# Nanobody design against a helical face of a Fic/DOC family protein

This site asks a binder to handle charged and oily surfaces side by side. On a helical face of a Fic/DOC family protein from the Terrabacteria group, aspartates and an arginine lie among phenylalanines and leucines. Covering the hydrophobic groups is generally favorable, but a charge that loses its surrounding water needs a polar partner in return.

Target sequence: MPENVTTDMARLIKKYHSLPLISFEDILDFHVQFERIHPFQDGNGRVGRLIMFKECLKHNHVPFIISDDMKYFYYRGLSKWGDQNDFLLDTCLSAQDRFKNYLEYFRIEY

Starting nanobody: QVKLEESGGGSVQTGGSLRLTCAASGRTSSLITMGWFRQAPGKEREFVSGIGIYTGRTGYADSVKGRFTISRDNAKNTVDLQMNSLKPEDTAIYYCAAADYAAYLDDEDEYAYWGQGTQVTVSS

Backbone model:
């Protein structure tokens, strides 16, 4: 467990809010750091993914859901972030495409 | 469920160029990683190049870096391998491979779908 969770979270939030424009990759980086700091004892993954979904909406990115069939590769992507970012990026971009298909099926403009 | 078909193989002289194309058909919307492997006679199959379909991030075996270029055309569901400055040691059967997830590009065990292969022969 991180010994300085409150300090680490404050630093993360300050860095994120200092960015002039929030890219898809910036949202993923925040998400990974949130999961690594692990501020919630229970449900950290679910809270983190909910925040990520909301941050996508806030910053004009189509959101996405990590379904059960993607979970193993999503967790691998989390673990490789910083060293090889393409694992998480390809996983999340493909999940975003799946969500775009749902929006098109229900005729929701984005 | 996914079918991969390679094309563009053939014979060329040392220093020549070839362009291989891998066309994916079937349930292609789930493909996230594609790559090329090759097997020379009497040798184990080895990684050549790979690409992430969404990021476009590429990987190359050291033996082909600077000579080969992998590219994708998502509209056509194809991945191409441009092979320049070909050498006799590039002679092999080249296989296209694909995965439904973000695979380790150079790990053949990560790829679920494989083509039949196309022969590339580089003569002195």
């Amino acid at each position: 467990m991180p010994e300085n969770v409150t300090t680490d979270m404050a630093r993360l939030i300050k860095k994120y809010h200092s960015l002039p424009l929030i890219s898809f990759e910036d949202i993923l980086d925040f998400h990974v750091q949130f999961e690594r700091i692990h501020p919630f004892q229970d449900g950290n993954g679910r809270v983190g993914r909910l925040i990520m979904f909301k941050e996508c909406l806030k910053h004009n990115h189509v959101p996405f859901i990590i379904s059960d069939d993607m979970k193993y590769f999503y967790y691998r992507g989390l673990s490789k972030w910083g060293d090889q970012n393409d694992f998480l990026l390809d996983t999340c971009l493909s999940a975003q495409d799946r969500f775009k298909n749902y929006l098109e099926y229900f005729r929701i403009e984005y | 469920q996914v079918k991969l078909e390679e094309s563009g193989g053939g014979s060329v002289q040392t220093g020549g160029s070839l362009r291989l194309t891998c066309a994916a058909s079937g349930r292609t919307s789930s493909l996230i990683t594609m790559g090329w492997f090759r097997q020379a006679p009497g040798k184990e199959r080895e990684f050549v190049s790979g690409i992430g379909i969404y990021t476009g991030r590429t990987g190359y075996a050291d033996s082909v870096k600077g000579r080969f270029t992998i590219s994708r055309d998502n509209a056509k569901n194809t991945v191409d391998l441009q092979m320049n400055s070909l050498k006799p040691e590039d002679t092999a059967i080249y296989y296209c491979a694909a995965a439904d997830y973000a695979a380790y590009l150079d790990d053949e065990d990560e790829y679920a779908y494989w083509g039949q292969g196309t022969q590339v022969t580089v003569s002195s």

Every structure and binding outcome here comes from computation, not measurement. Numbering is sequential along each chain and follows no antibody scheme. Each mutant is compared with the parent, the best design up to that point.

At the start, the binder's CDR1 and CDR2 loops face an acidic stretch formed by target Asp86, Asp90 and Asp97. CDR3 covers target Phe73, Arg76, Lys80 and Phe87.

## The acidic stretch and the neighboring aromatic patch

The mutant p.Ile32Arg + p.Thr55Ile + p.Tyr104Asp gives a large predicted loss. It has no reliable placement on the target, so only the old contacts offer clues. Binder Ile32 rests against target Asp90 and Ser94, Thr55 hydrogen-bonds to target Asp90, and Tyr104 covers target Arg76, Lys80 and Phe87. Removing the threonine hydroxyl or adding charges at packed positions could each be costly. The starting design remains the parent.

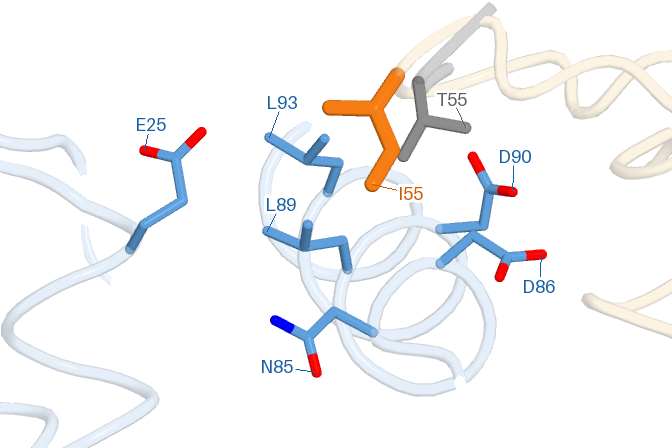
The p.Thr55Ile mutation is overlaid on the parent's pose near target Asp86, Leu89 and Asp90, with the old side chain gray, the new one orange and target residues blue. Throughout, dashed lines are the polar contacts of just the one model drawn; only those that persist from model to model count as bonds in the text.

With p.Arg57Lys + p.Tyr101His + p.Tyr104Pro, predicted binding is improved. In CDR2, Lys57 preserves the salt bridge to target Asp86. In CDR3, His101 meets target Phe73 as the tyrosine does, while Pro104 keeps target Phe87 but gives up contact with target Arg76 and Lys80, including the hydrogen bond to the lysine. Proline may compensate by stiffening the loop, although no single mutation can take the credit. All three are carried forward.

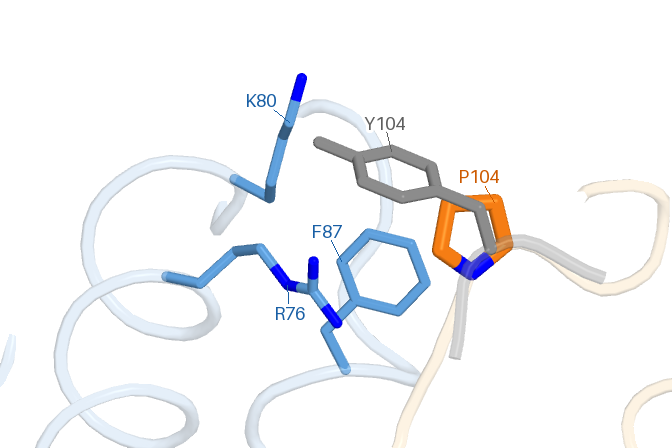
The p.Tyr104Pro mutation is shown with target Arg76, Lys80 and Phe87.

The pair p.His101Pro + p.Pro104Tyr is expected to reduce affinity sharply and is dropped. The parent's contacts with target Phe73 and Phe87 give way to an uncertain complex. Tyr104 is compatible with docking in the starting design, so suspicion falls more on Pro101, which removes an aromatic ring and constrains the backbone.

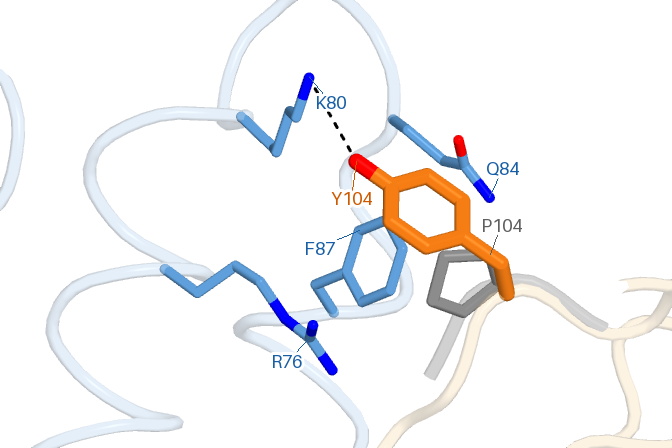
Target Arg76, Lys80, Gln84 and Phe87 are drawn around p.Pro104Tyr.

In CDR1, p.Ile32Val alone brings a predicted gain. Valine keeps the contact with target Asp90, though in this model it no longer reaches target Ser94. The contacts do not explain the gain, but a shorter branched side chain may fit more easily against the helix. Val32 joins the parent.

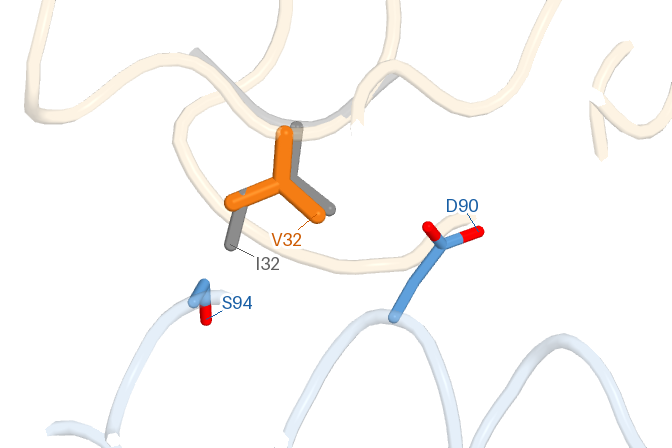
The p.Ile32Val mutation appears beside target Asp90 and Ser94.

## CDR2 and the middle of CDR3

For p.Gly52Tyr + p.Ala102Ile, the predicted effect is strongly negative. In the parent, binder Gly52 only grazes target Asp90, while Ala102 lies against target Phe87 and hydrogen-bonds through its backbone to target Arg76. The mutant cannot be placed with confidence, suggesting that one or both positions lack room for a large side chain. Neither mutation is kept.

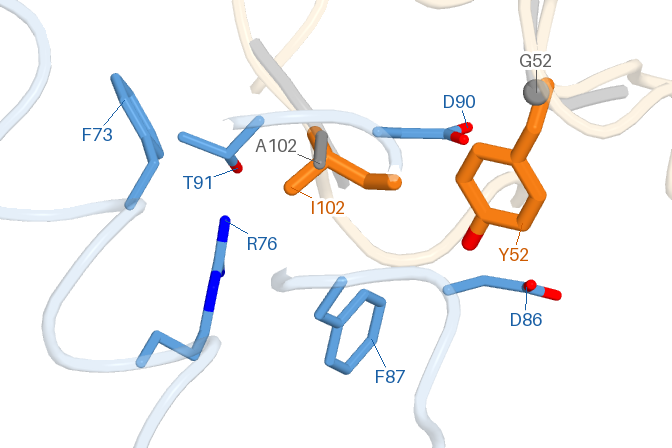
The mutations p.Gly52Tyr + p.Ala102Ile are shown with target residues including Arg76, Phe87 and Asp90.

Predicted binding is greatly reduced by p.Tyr54Trp + p.Ala102Leu, and the parent stands. Binder Tyr54 lies along target Asp90, Leu93, Ser94 and Asp97, with a backbone hydrogen bond to Asp90 and a side-chain one to Asp97. Tryptophan is bulkier and lacks the hydroxyl, and leucine may crowd target Phe87. With no dependable model of the complex, both explanations remain open.

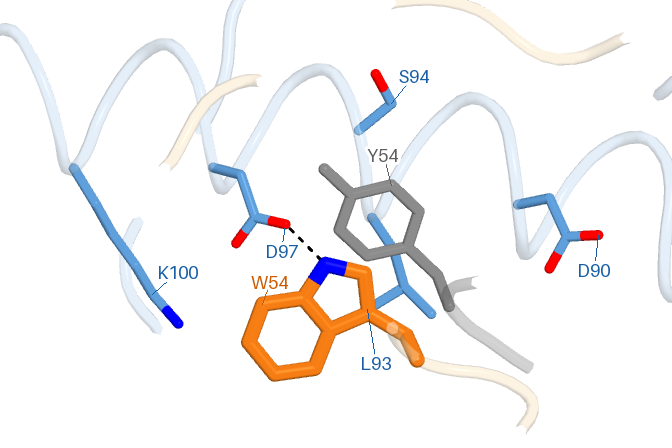
The p.Tyr54Trp mutation is drawn with target Asp90, Leu93, Ser94 and Asp97.

Combining p.Val32Thr + p.Gly52Ile + p.Tyr54Phe produces a large predicted loss, so the mutant is set aside. Its position on the target is unresolved. Phenylalanine cannot supply the hydrogen bond to target Asp97, while threonine adds polarity and isoleucine adds bulk near target Asp90. Any of these could contribute.

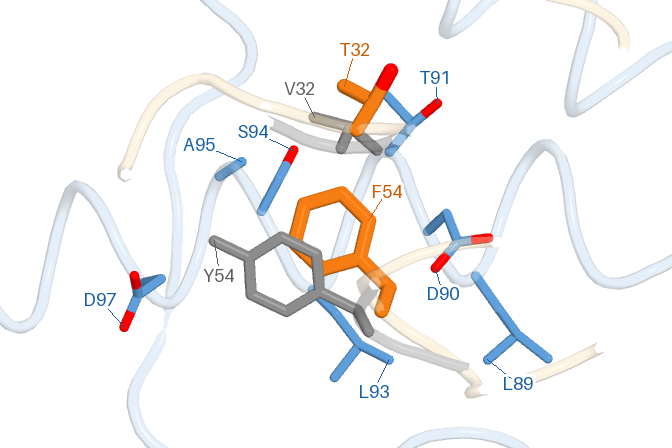
The mutations p.Val32Thr + p.Tyr54Phe are overlaid on the parent's pose near target Asp90, Ser94 and Asp97.

## The aromatic patch and the periphery

The reversions p.Val32Ile + p.His101Tyr + p.Pro104Tyr are expected to reduce affinity greatly and are not adopted. Binder Ile32 again reaches target Ser94, Tyr101 stays on target Phe73, and Tyr104 extends from target Phe87 to Arg76 and Lys80, without its original hydrogen bond. Touching more of the target thus need not improve a prediction. This mutant differs from the start only by Lys57, so that mutation alone cannot account for the parent's advantage.

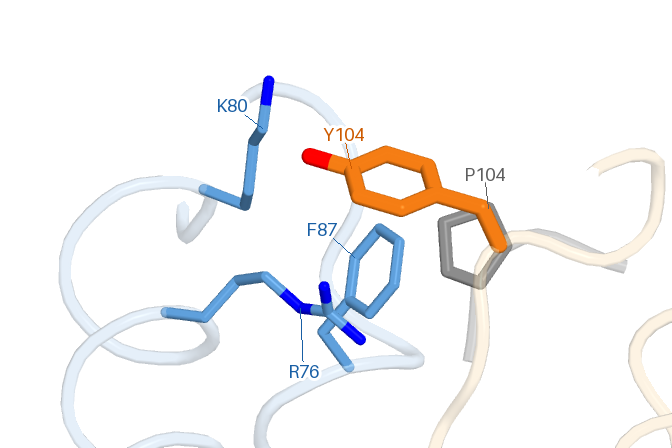
The p.Pro104Tyr mutation is shown beside target Arg76, Lys80 and Phe87.

On its own, p.His101Phe has a strongly negative predicted effect. Phenylalanine keeps the contact with target Phe73 and adds target Asp69 and Met70, so lost packing is not an evident cause. Histidine's smaller, polar ring may better suit a spot so close to a carboxylate. The parent retains His101.

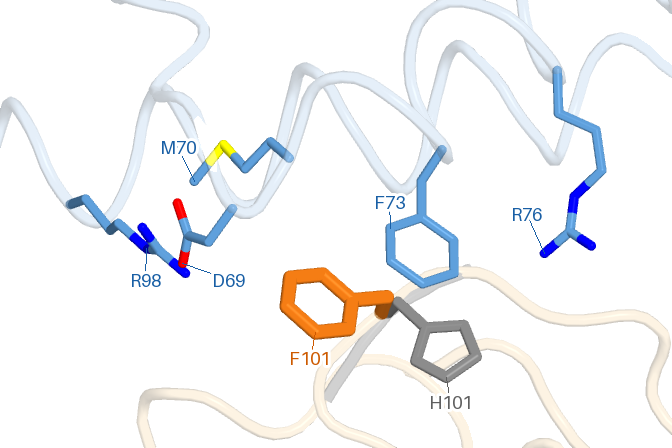
Target Asp69, Met70 and Phe73 are among the residues drawn around p.His101Phe.

The mutant p.Ser30Ile + p.Asp109Ser is expected to enhance affinity. Neither CDR1 position 30 nor CDR3 position 109 touches the target consistently, before or after, so contacts offer no explanation. A change in loop shape is possible, as is a benefit from carrying less negative charge toward an acidic face. Both mutations enter the parent.

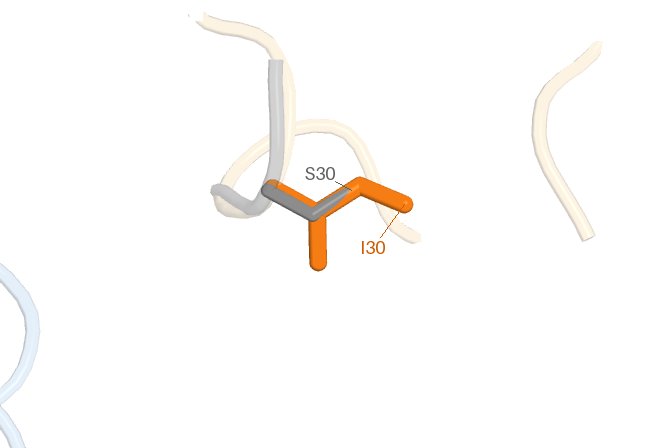
The p.Ser30Ile mutation is shown with no target residue near enough to draw.

## Around target Asp90 and Arg76

A large predicted loss follows from p.Thr55His + p.Ala103Ser, leaving the parent unchanged. Binder Thr55 nestles among target Asp86, Leu89 and Asp90, bonding to Asp90 through both backbone and side chain, whereas Ala103 only brushes target Arg76 and Phe87. No convincing complex emerges. Replacing the closely fitted threonine with a ring seems the likelier cause, but it is not tested alone.

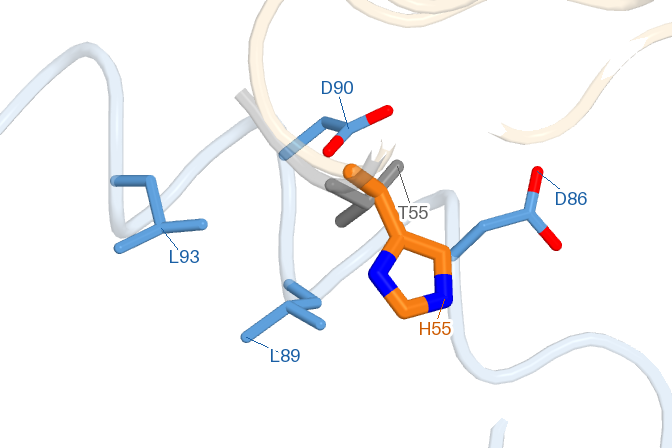
The p.Thr55His mutation appears with target Asp86, Leu89, Asp90 and Leu93.

With p.Ala102Asp + p.Pro104Lys, predicted binding is sharply reduced. Both original residues present compact, nonpolar surfaces to target Phe87, and charged replacements would probably be costly to bury against that ring. The mutant has no trustworthy docking arrangement and is discarded.

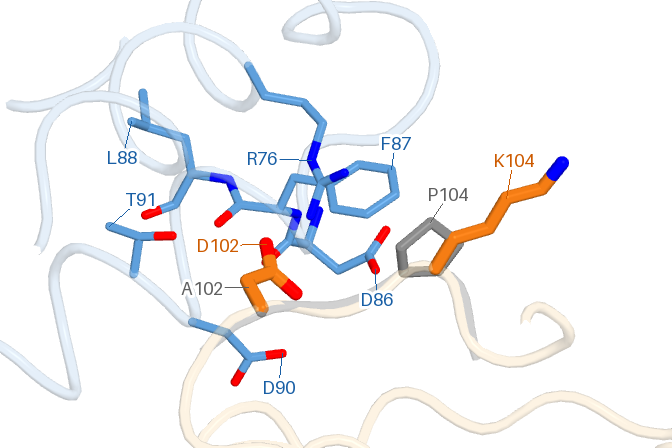
The mutations p.Ala102Asp + p.Pro104Lys are overlaid on the parent's pose near target Arg76, Asp86, Phe87 and Asp90.

The predicted effect of p.Pro104Tyr + p.Glu110Asp is negative. Tyr104 adds target Arg76 and Lys80 to the Phe87 contact, and the shorter Asp110 in CDR3 preserves the salt bridge to target Arg76. These contacts do not explain the decline, though losing proline's rigidity might. The parent is retained.

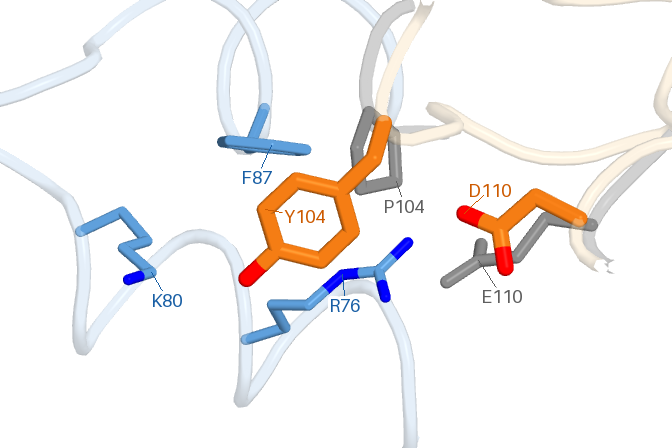
The mutations p.Pro104Tyr + p.Glu110Asp are drawn with target Arg76, Lys80 and Phe87.

Together, p.Gly52His + p.Tyr54Asp + p.Pro104Ile give a large predicted loss and are not kept. The bound arrangement is uncertain. Aspartate at binder position 54 removes the ring that lies along the helix and could repel target Asp90 and Asp97. Extra bulk at binder position 52 and an altered fit against target Phe87 may add to the cost.

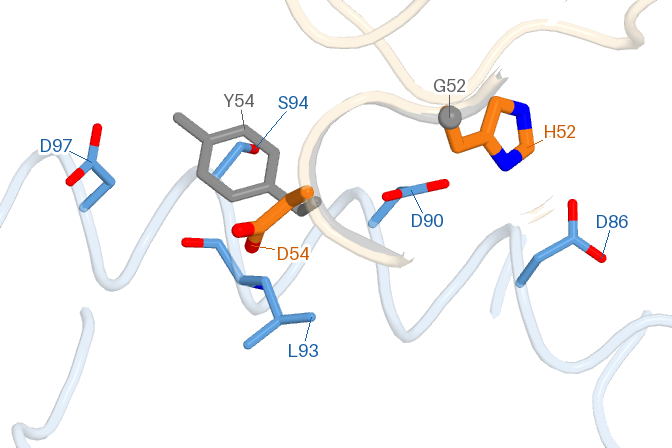
The mutations p.Gly52His + p.Tyr54Asp are overlaid on the parent's pose beside target Asp86, Asp90 and Asp97.

The single mutation p.His101Met is expected to reduce affinity greatly, so histidine stays. A flexible chain replaces the flat ring against target Phe73, and the complex is no longer reliably modelled. Taken with the phenylalanine result, this suggests that hydrophobicity alone is insufficient here.

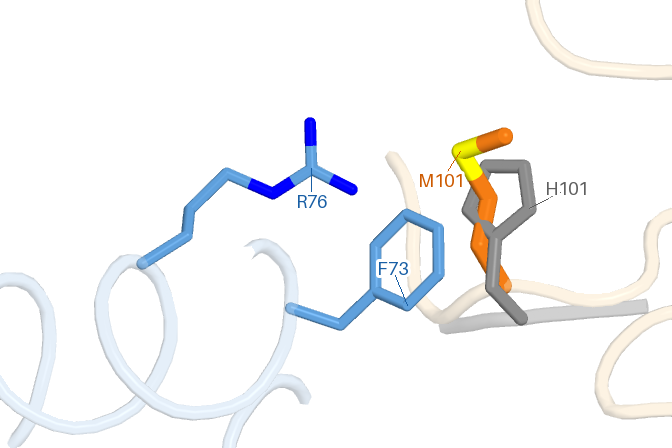
The p.His101Met mutation is shown with target Phe73 and Arg76.

For p.Ile53Val + p.Glu110Asp, predicted binding is much reduced. CDR2 position 53 makes only glancing contact with target Asp90 in either form, but Asp110 loses the salt bridge to target Arg76. Aspartate does hold that bridge in the mutant with Tyr104, so its shorter reach may make the pairing dependent on context. A contribution from Val53 cannot be excluded, and neither mutation is carried forward.

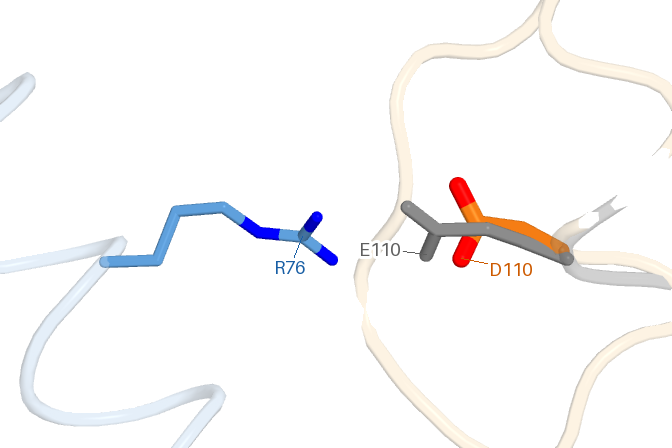
The p.Glu110Asp mutation is drawn beside target Arg76.

## The interface as a whole

The best design carries p.Ser30Ile + p.Ile32Val + p.Arg57Lys + p.Tyr101His + p.Tyr104Pro + p.Asp109Ser. It shows a large predicted gain over the start, and its interface is modelled with confidence.

Final sequence: QVKLEESGGGSVQTGGSLRLTCAASGRTSILVTMGWFRQAPGKEREFVSGIGIYTGKTGYADSVKGRFTISRDNAKNTVDLQMNSLKPEDTAIYYCAAADHAAPLDDESEYAYWGQGTQVTVSS

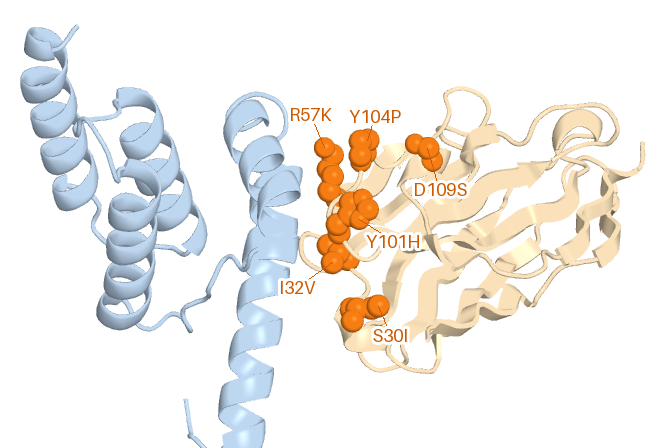
The final complex is shown with the target pale blue, the binder pale orange and side chains that differ from the start as orange spheres.

Along the acidic stretch, the predictions favor hydrogen-bond donors and a positive charge: binder Tyr54 for target Asp90 and Asp97, Thr55 for target Asp90, and Lys57 for target Asp86. A compact valine suits binder position 32, which touches both target Asp90 and Ser94 in the final model.

In CDR3, they favor histidine at 101 against target Phe73, small nonpolar Ala102 and Pro104 against target Phe87, and Glu110 reaching target Arg76, which the Ala102 backbone also engages. Binder Ile30 and Ser109 help as a pair, without lasting contacts.

The predictions argue directly against phenylalanine or methionine at binder position 101. Less certainly, because the mutations come in combinations, they disfavor bulk at 52 and 102, loss of the hydroxyls at 54 and 55, tyrosine at 104, a shorter acid at 110, and charged side chains facing target Phe87.